# Nanobody substitutions at the surface of a DUF222 protein

The target was a DUF222 domain-containing protein from Acidimicrobiales.

Target sequence: MLSFERRMATAMIGTDDEQVRRDVVAFVDGSLAAMPEVLRFGIASIGIGADAWDRARHLGRPGEAEATLAWIEDHPIGLVRQWARAIRSLVLFAENEMLEASAASSLG

Starting nanobody, numbered sequentially along the chain: EVQLVESGGGLVQAGGSLRLSCAASGSTDPSFYVGWYRQAPGKQRVVVASIIFFGFELYSNSVKGRFTISRDNAKNTVYLQMNSLKPEDTAVYYCWLMESPYLNYWGQGTQVTVSS

This is the structural model for those sequences.
Amino acid sequence: MLSFERRMATAMIGTDDEQVRRDVVAFVDGSLAAMPEVLRFGIASIGIGADAWDRARHLGRPGEAEATLAWIEDHPIGLVRQWARAIRSLVLFAENEMLEASAASSLG
Amino acid sequence: EVQLVESGGGLVQAGGSLRLSCAASGSTDPSFYVGWYRQAPGKQRVVVASIIFFGFELYSNSVKGRFTISRDNAKNTVYLQMNSLKPEDTAVYYCWLMESPYLNYWGQGTQVTVSS
């Protein structure tokens, strides 16, 4: 999982529960690794480009994560928006899965 | 605006099978993400399965190997094939469609009841 992918996925997580946050990131990493090689490469390539563009906008430093996330989700280039949509769908799936697993565990 | 109508729910014995259908109408697009959620009595709505970019399929661990999501873009319909059903699969099943990260559509739900 690339640094920019992790940073954006982390910014998308809606809970402050550190264990859930770690589990969501692990799920996203595993899901990306399980993808067909061409698809994984395409996702990585778009993310590298978006990260470079974000750093260019900020004199070589990465922007604040939540601001960068808003910028990529509203980006004029459709591939950048689709990248954000893809990462968000993995995060949302994982959050919901972790909430279901947690509820089942506590009910016992 | 998109409208989703689920069908195919019902009562089935444990170990049985059901196939849910979700007909989408309105301003739909094959690039929209689709999925199924479920809500058991007294519990929150949770994800079951989805189809995201390039047809990549995601499944809840509780249904992997038993449920299969599929999509027929020509019919604008999403399916959930549910095999080896268990009583814990009893829930209202909701079709879900995502136009954008901030714009989602839900169906009315269809009841699935699995008797032991």

All structures and binding outcomes here are computed predictions, with no experimental measurements behind them.

## CDR2 and the neighboring loops

In the first step, the Phe53Met/Leu58Trp variant was predicted to lose much of its affinity. The binder's Phe53 had rested on the target's Met35, Leu39, Ile43 and Ala86, and its Leu58 on Leu90 and Phe93. Both CDR2 substitutions reshaped hydrophobic contacts, but the variant could not be placed reliably, so the starting nanobody remained the working design.

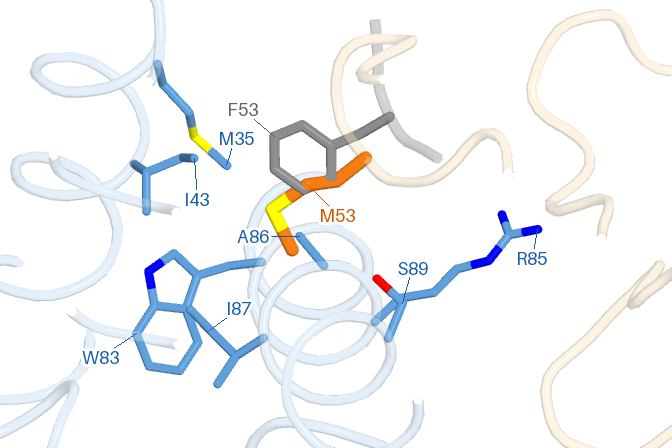
Phe53Met, overlaid on the earlier pose, near target Met35, Ile43 and Ala86, with the old side chain gray, the new one orange and target residues blue. Here and below, any dashes link polar atoms that lie close in one sampled model; the text follows the consensus of the predictions, so the two can differ.

With Tyr59Gly/Pro101Ala, the modelled complex was looser. The binder's Tyr59 had only grazed target Phe93, while Pro101 in CDR3 lay against target Arg85 and Arg88. Both substitutions allow more backbone freedom, a possible cost, though the new pose was too uncertain to show what happened.

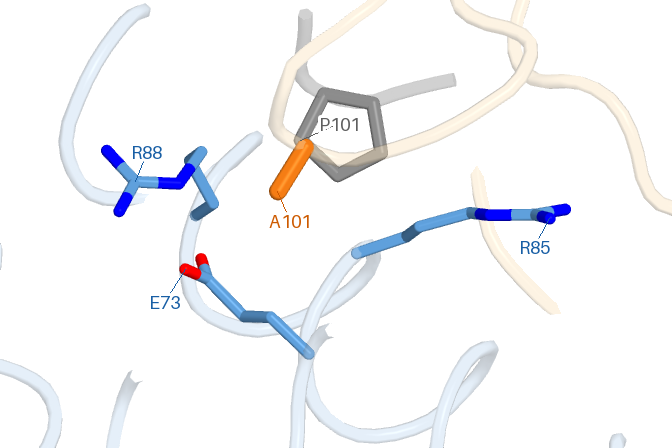
Pro101Ala with target Glu73, Arg85 and Arg88.

For Phe56Ile/Leu58Val, association was predicted to be disfavored. The smaller, β-branched replacements may have fallen short of target Met35, which Phe56 had touched, and of Leu90 and Phe93, the partners of Leu58. No dependable pose emerged to check this.

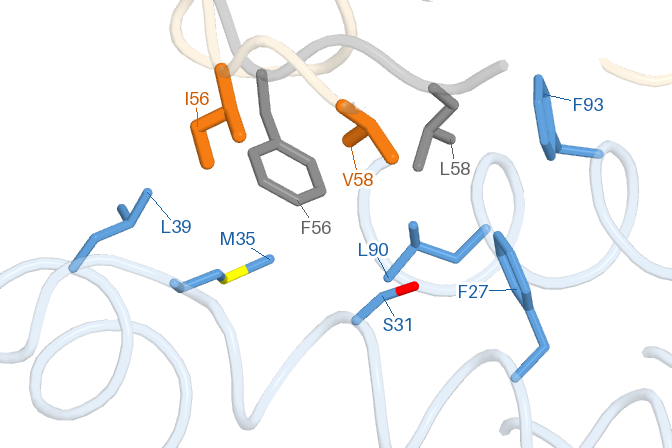
Phe56Ile/Leu58Val with target Met35, Leu39, Leu90 and Phe93.

Given Tyr59Phe alone, the binder was expected to bind about as strongly as before. Either ring merely brushed target Phe93, suggesting that the hydroxyl contributed little. The working design kept its tyrosine.

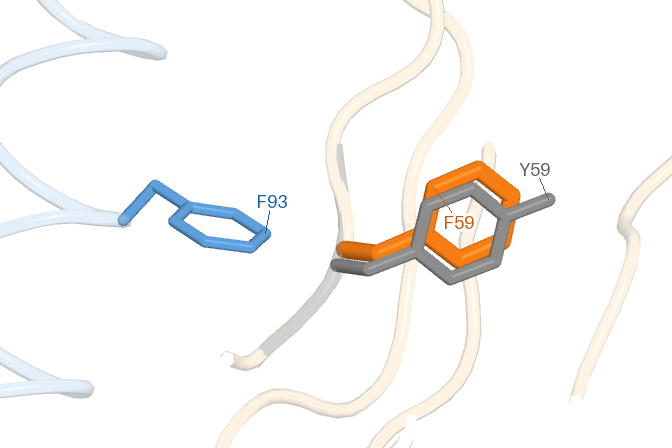
Tyr59Phe beside target Phe93.

Tyr33Ile/Leu58Val was predicted to leave the nanobody less able to bind. Tyr33 in CDR1 had covered the target's Arg85, Ala86 and Ser89, a span that isoleucine might struggle to match. However, the shortening of Leu58 could also have been responsible, and the variant's contacts were unresolved.

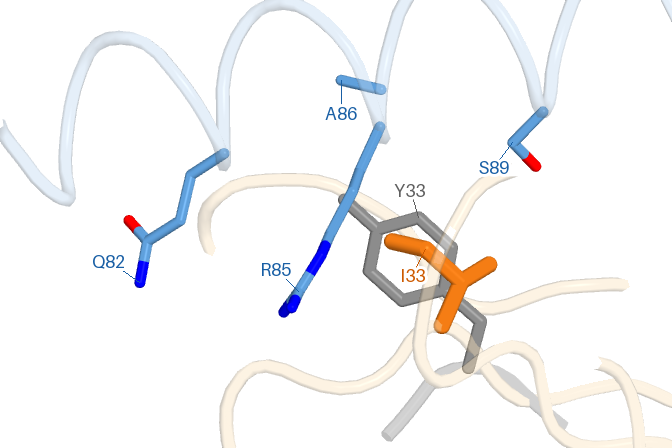
Tyr33Ile with target Gln82, Arg85, Ala86 and Ser89.

Leu58Ile/Tyr59Lys made the binder less sticky in the prediction, with no trustworthy pose. Isoleucine kept leucine's size but moved its branch point, perhaps fitting target Leu90 and Phe93 less well. Lysine also brought a charge near Phe93, so the cause remained open.

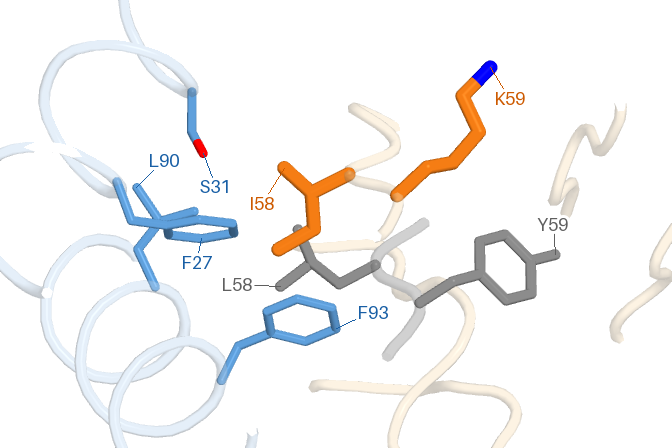
Leu58Ile/Tyr59Lys with target Leu90 and Phe93.

The Phe54Arg/Tyr102Phe variant showed a large loss of predicted affinity. Arginine replaced a CDR2 ring that had leaned on the target's nonpolar Leu39, and phenylalanine lacked the hydroxyl for Tyr102's hydrogen bond to target Glu73. Either change could have been costly, and no reliable pose was found.

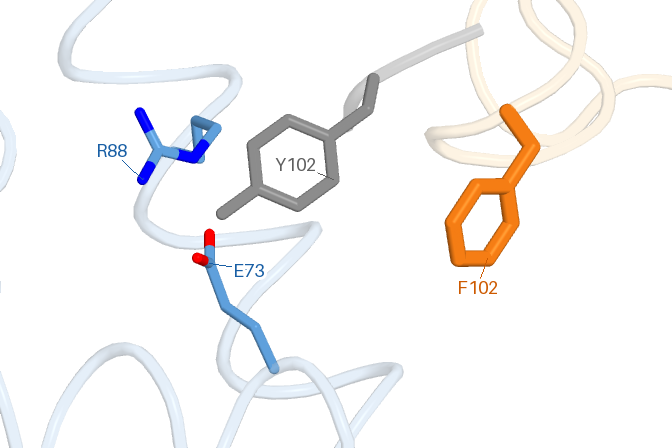
Tyr102Phe, overlaid on the earlier pose, with target Glu73 and Arg88.

## The loops around target Arg85

With Ser31Glu/Ile52Tyr, the modelled complex was about as tight as with the working design. The binder's Glu31 kept the backbone hydrogen bond to target Arg85 and added packing and a hydrogen bond with Gln82. Tyr52 retained isoleucine's contact with target Leu90, reached Ser89, and hydrogen-bonded to the backbone of Ala86 and Leu90. The binder's Asp29 also gained a salt bridge to Arg85.

Meanwhile, binder Tyr33 lost its packing on Arg85, and Phe53 withdrew from target Ile43 and Ala86. Gains and losses may have cancelled, and the pair was not kept.

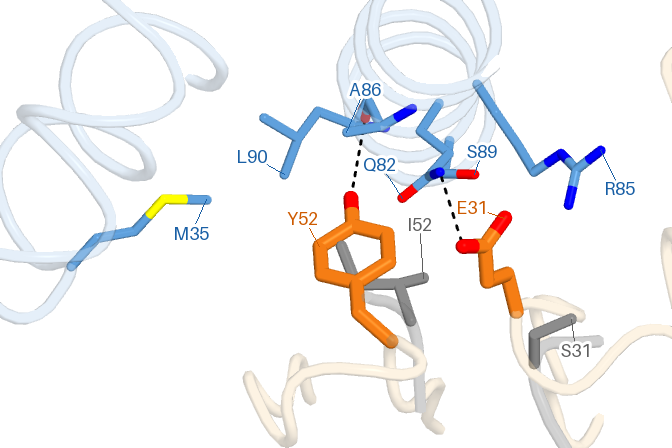
Ser31Glu/Ile52Tyr with target Gln82, Arg85, Ala86, Ser89 and Leu90.

For Phe53Pro, association was predicted to be strongly favored. Proline gave up the target's Met35, Leu39 and Ile43 and sat against Gln82, Arg85 and Ala86. The neighboring binder residue, Phe54, gained contacts with target Ile43, Gln82 and Ala86, although binder Ser31 lost its backbone hydrogen bond to Arg85.

Proline restricts the backbone, and it plausibly shaped CDR2 so that Phe54 took over part of the hydrophobic patch. A substitution can thus act through its neighbor. This variant became the working design.

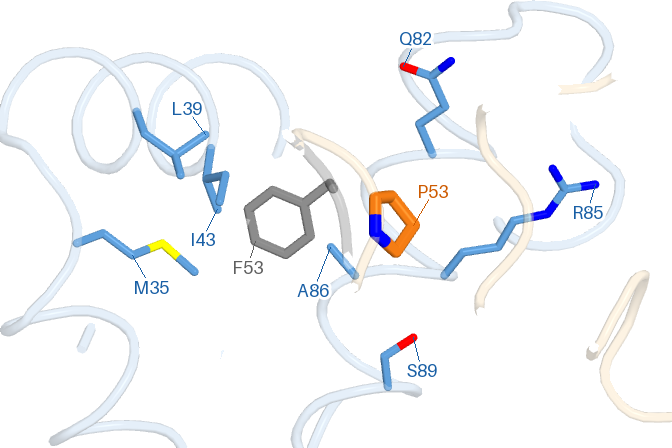
Phe53Pro with target Met35, Leu39, Ile43, Gln82, Arg85 and Ala86.

With Asp29Pro added, the nanobody was expected to bind about as strongly. Asp29 in CDR1 had made only a glancing contact with target Arg85, and proline made no lasting contact, so there was apparently little to lose. Aspartate stayed.

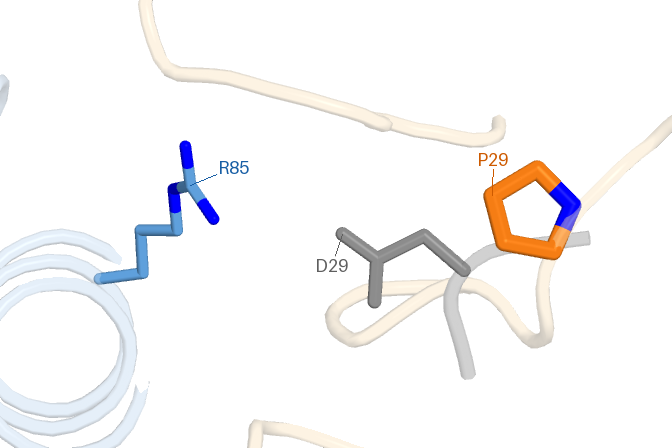
Asp29Pro near target Arg85.

## The CDR2 face and its margins

Gly55Asp/Asn104Gly was predicted to leave the binder better able to bind, and both substitutions entered the working design. Neither position, one in CDR2 and one in CDR3, touched the target consistently before or after. An effect on loop shape was conceivable, but the contacts did not explain the gain.

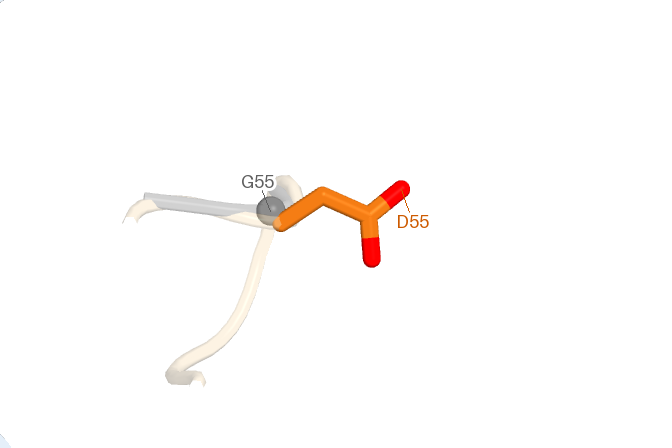
Gly55Asp, with no target residue close enough to be drawn.

Ser50Met/Ile52Val rendered the binder far less sticky in the prediction. Its small Ser50 had sat against target Phe93, and Ile52 against Ser89 and Leu90. Methionine may have crowded the first site, or valine underfilled the second; the pose was too doubtful to tell.

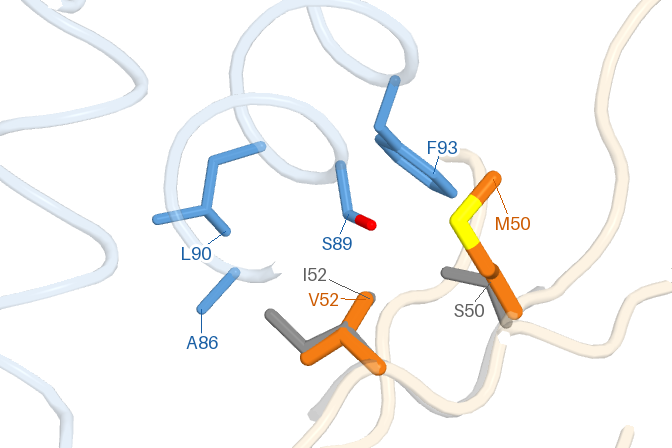
Ser50Met/Ile52Val with target Ala86, Ser89, Leu90 and Phe93.

The Ser31Ala/Phe56Tyr variant gained predicted affinity and became the working design. Binder position 31 had no persistent target contact as either serine or alanine, while Tyr56 lay on target Met35 and Leu39 just as phenylalanine had. Tyrosine preserved the aromatic surface, but these unchanged contacts could neither explain the improvement nor assign it to one substitution.

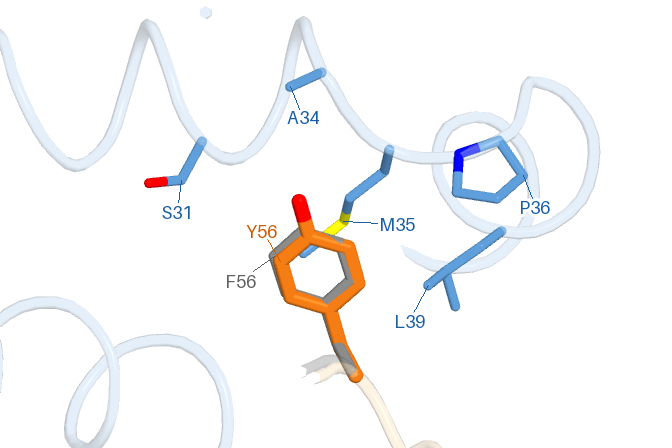
Phe56Tyr with target Ala34, Met35, Pro36 and Leu39.

## Along the target helix from Arg85 to Asn96

With Met98Leu, the modelled complex was essentially no different in strength. Met98 in CDR3 had packed against target Leu92, which the shorter leucine only skimmed. That contact therefore seemed a minor one, and methionine was retained.

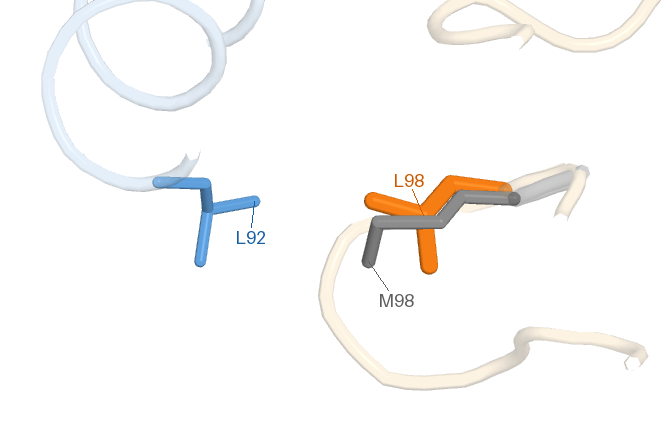
Met98Leu beside target Leu92.

For Phe32His/Ser50Trp, association was predicted to be disfavored. The binder's His32 kept phenylalanine's packing on target Arg85 and added a hydrogen bond, and Tyr33 gained packing and a hydrogen bond to that arginine's backbone. Trp50 extended beyond target Phe93 to Ser89 and Leu92.

However, framework residues Arg45 and Val47 lost their backbone hydrogen bonds to target Asn96, and binder Met98 left Leu92. The bulky indole may have propped the framework away from the helix, though it was not tested alone.

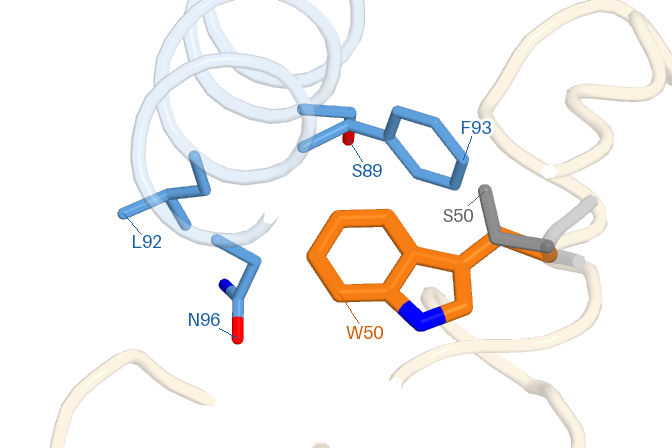
Ser50Trp with target Ser89, Leu92, Phe93 and Asn96.

With Ser50Phe/Pro101Glu, the nanobody was expected to bind far less strongly. Phe50 still met target Phe93, but Glu101 hardly reached Arg88, on which proline had rested, despite their opposite charges. Binder Tyr33 gained packing on target Arg85, while the Arg45 bond to target Asn96 and the Met98 contact with Leu92 disappeared. Crowding at position 50, a more flexible CDR3, or both could have been responsible.

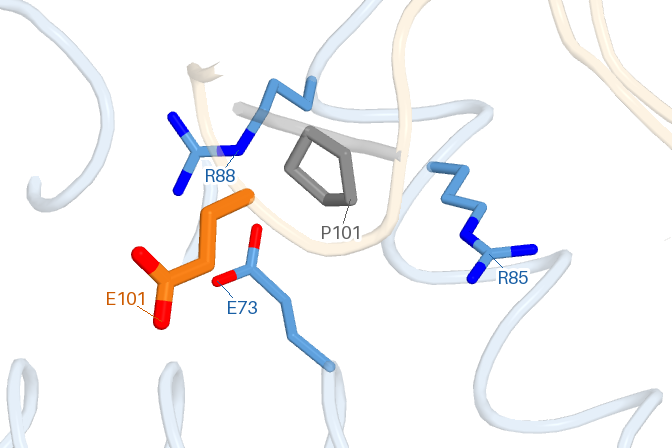
Pro101Glu with target Glu73, Arg85 and Arg88.

Thr28Ile was predicted to leave the binder about as able to bind, and was not adopted. Neither side chain at this CDR1 position engaged the target steadily. The backbone bond from binder Arg45 to target Asn96 vanished here too, suggesting that its loss alone did not explain the two preceding outcomes.

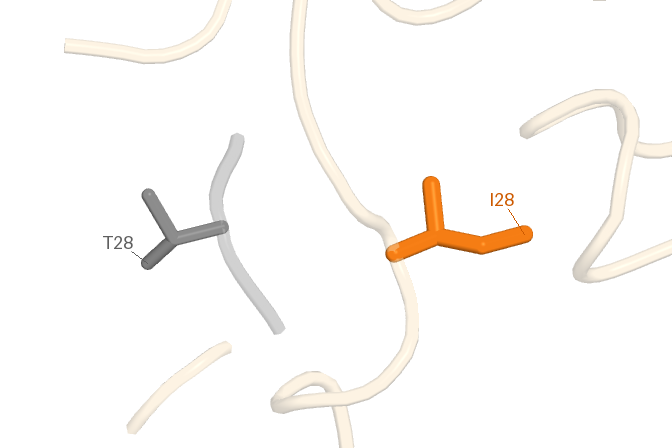
Thr28Ile, with the old binder overlaid on the new pose and no target residue near enough to draw.

Leu58Gln made the binder less sticky in the prediction and was set aside. Glutamine kept the contact with target Phe93 but lost Leu90, presumably because a polar amide suited this oily surface poorly. This single substitution supported what the earlier pairs had only suggested: leucine fitted here particularly well.

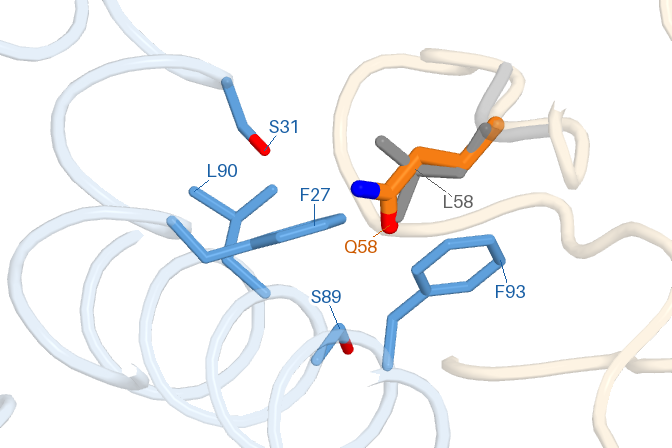
Leu58Gln with target Ser89, Leu90 and Phe93.

## The interface as a whole

The best design carried Ser31Ala/Phe53Pro/Gly55Asp/Phe56Tyr/Asn104Gly. It had a confidently modelled interface and was predicted to bind far better than the starting nanobody.

Final sequence: EVQLVESGGGLVQAGGSLRLSCAASGSTDPAFYVGWYRQAPGKQRVVVASIIPFDYELYSNSVKGRFTISRDNAKNTVYLQMNSLKPEDTAVYYCWLMESPYLGYWGQGTQVTVSS

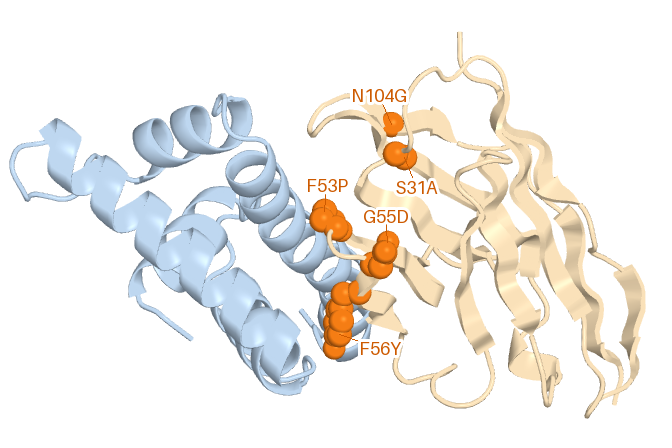
The final complex, with the target pale blue, the binder pale orange and side chains that differ from the start as orange spheres.

The predictions favored a largely hydrophobic interface centered on CDR2. The clearest preference was for binder Pro53 against target Arg85 and Ala86, with the Phe54 ring among Leu39, Ile43, Gln82, Trp83 and Ala86. They also favored an aromatic residue at binder position 56 over target Met35 and Leu39, and leucine at 58 over Leu90 and Phe93. Binder Ile52 covered Ser89 and Leu90, although tyrosine was tolerated there in one pair.

Around this core, the binder's Phe32, Tyr33 and Pro101 rested on target Arg85, Ser89 and Arg88, respectively. Framework Val47 packed on target Phe93 and Asn96 and made a backbone hydrogen bond to the latter.

The predictions argued against a polar residue at binder position 58. Less certainly, since these changes came only in pairs, they argued against enlarging Ser50, putting a charge at 54, or replacing Tyr33 or Pro101. Extra hydrogen bonds brought no predicted gain when existing contacts were lost alongside them.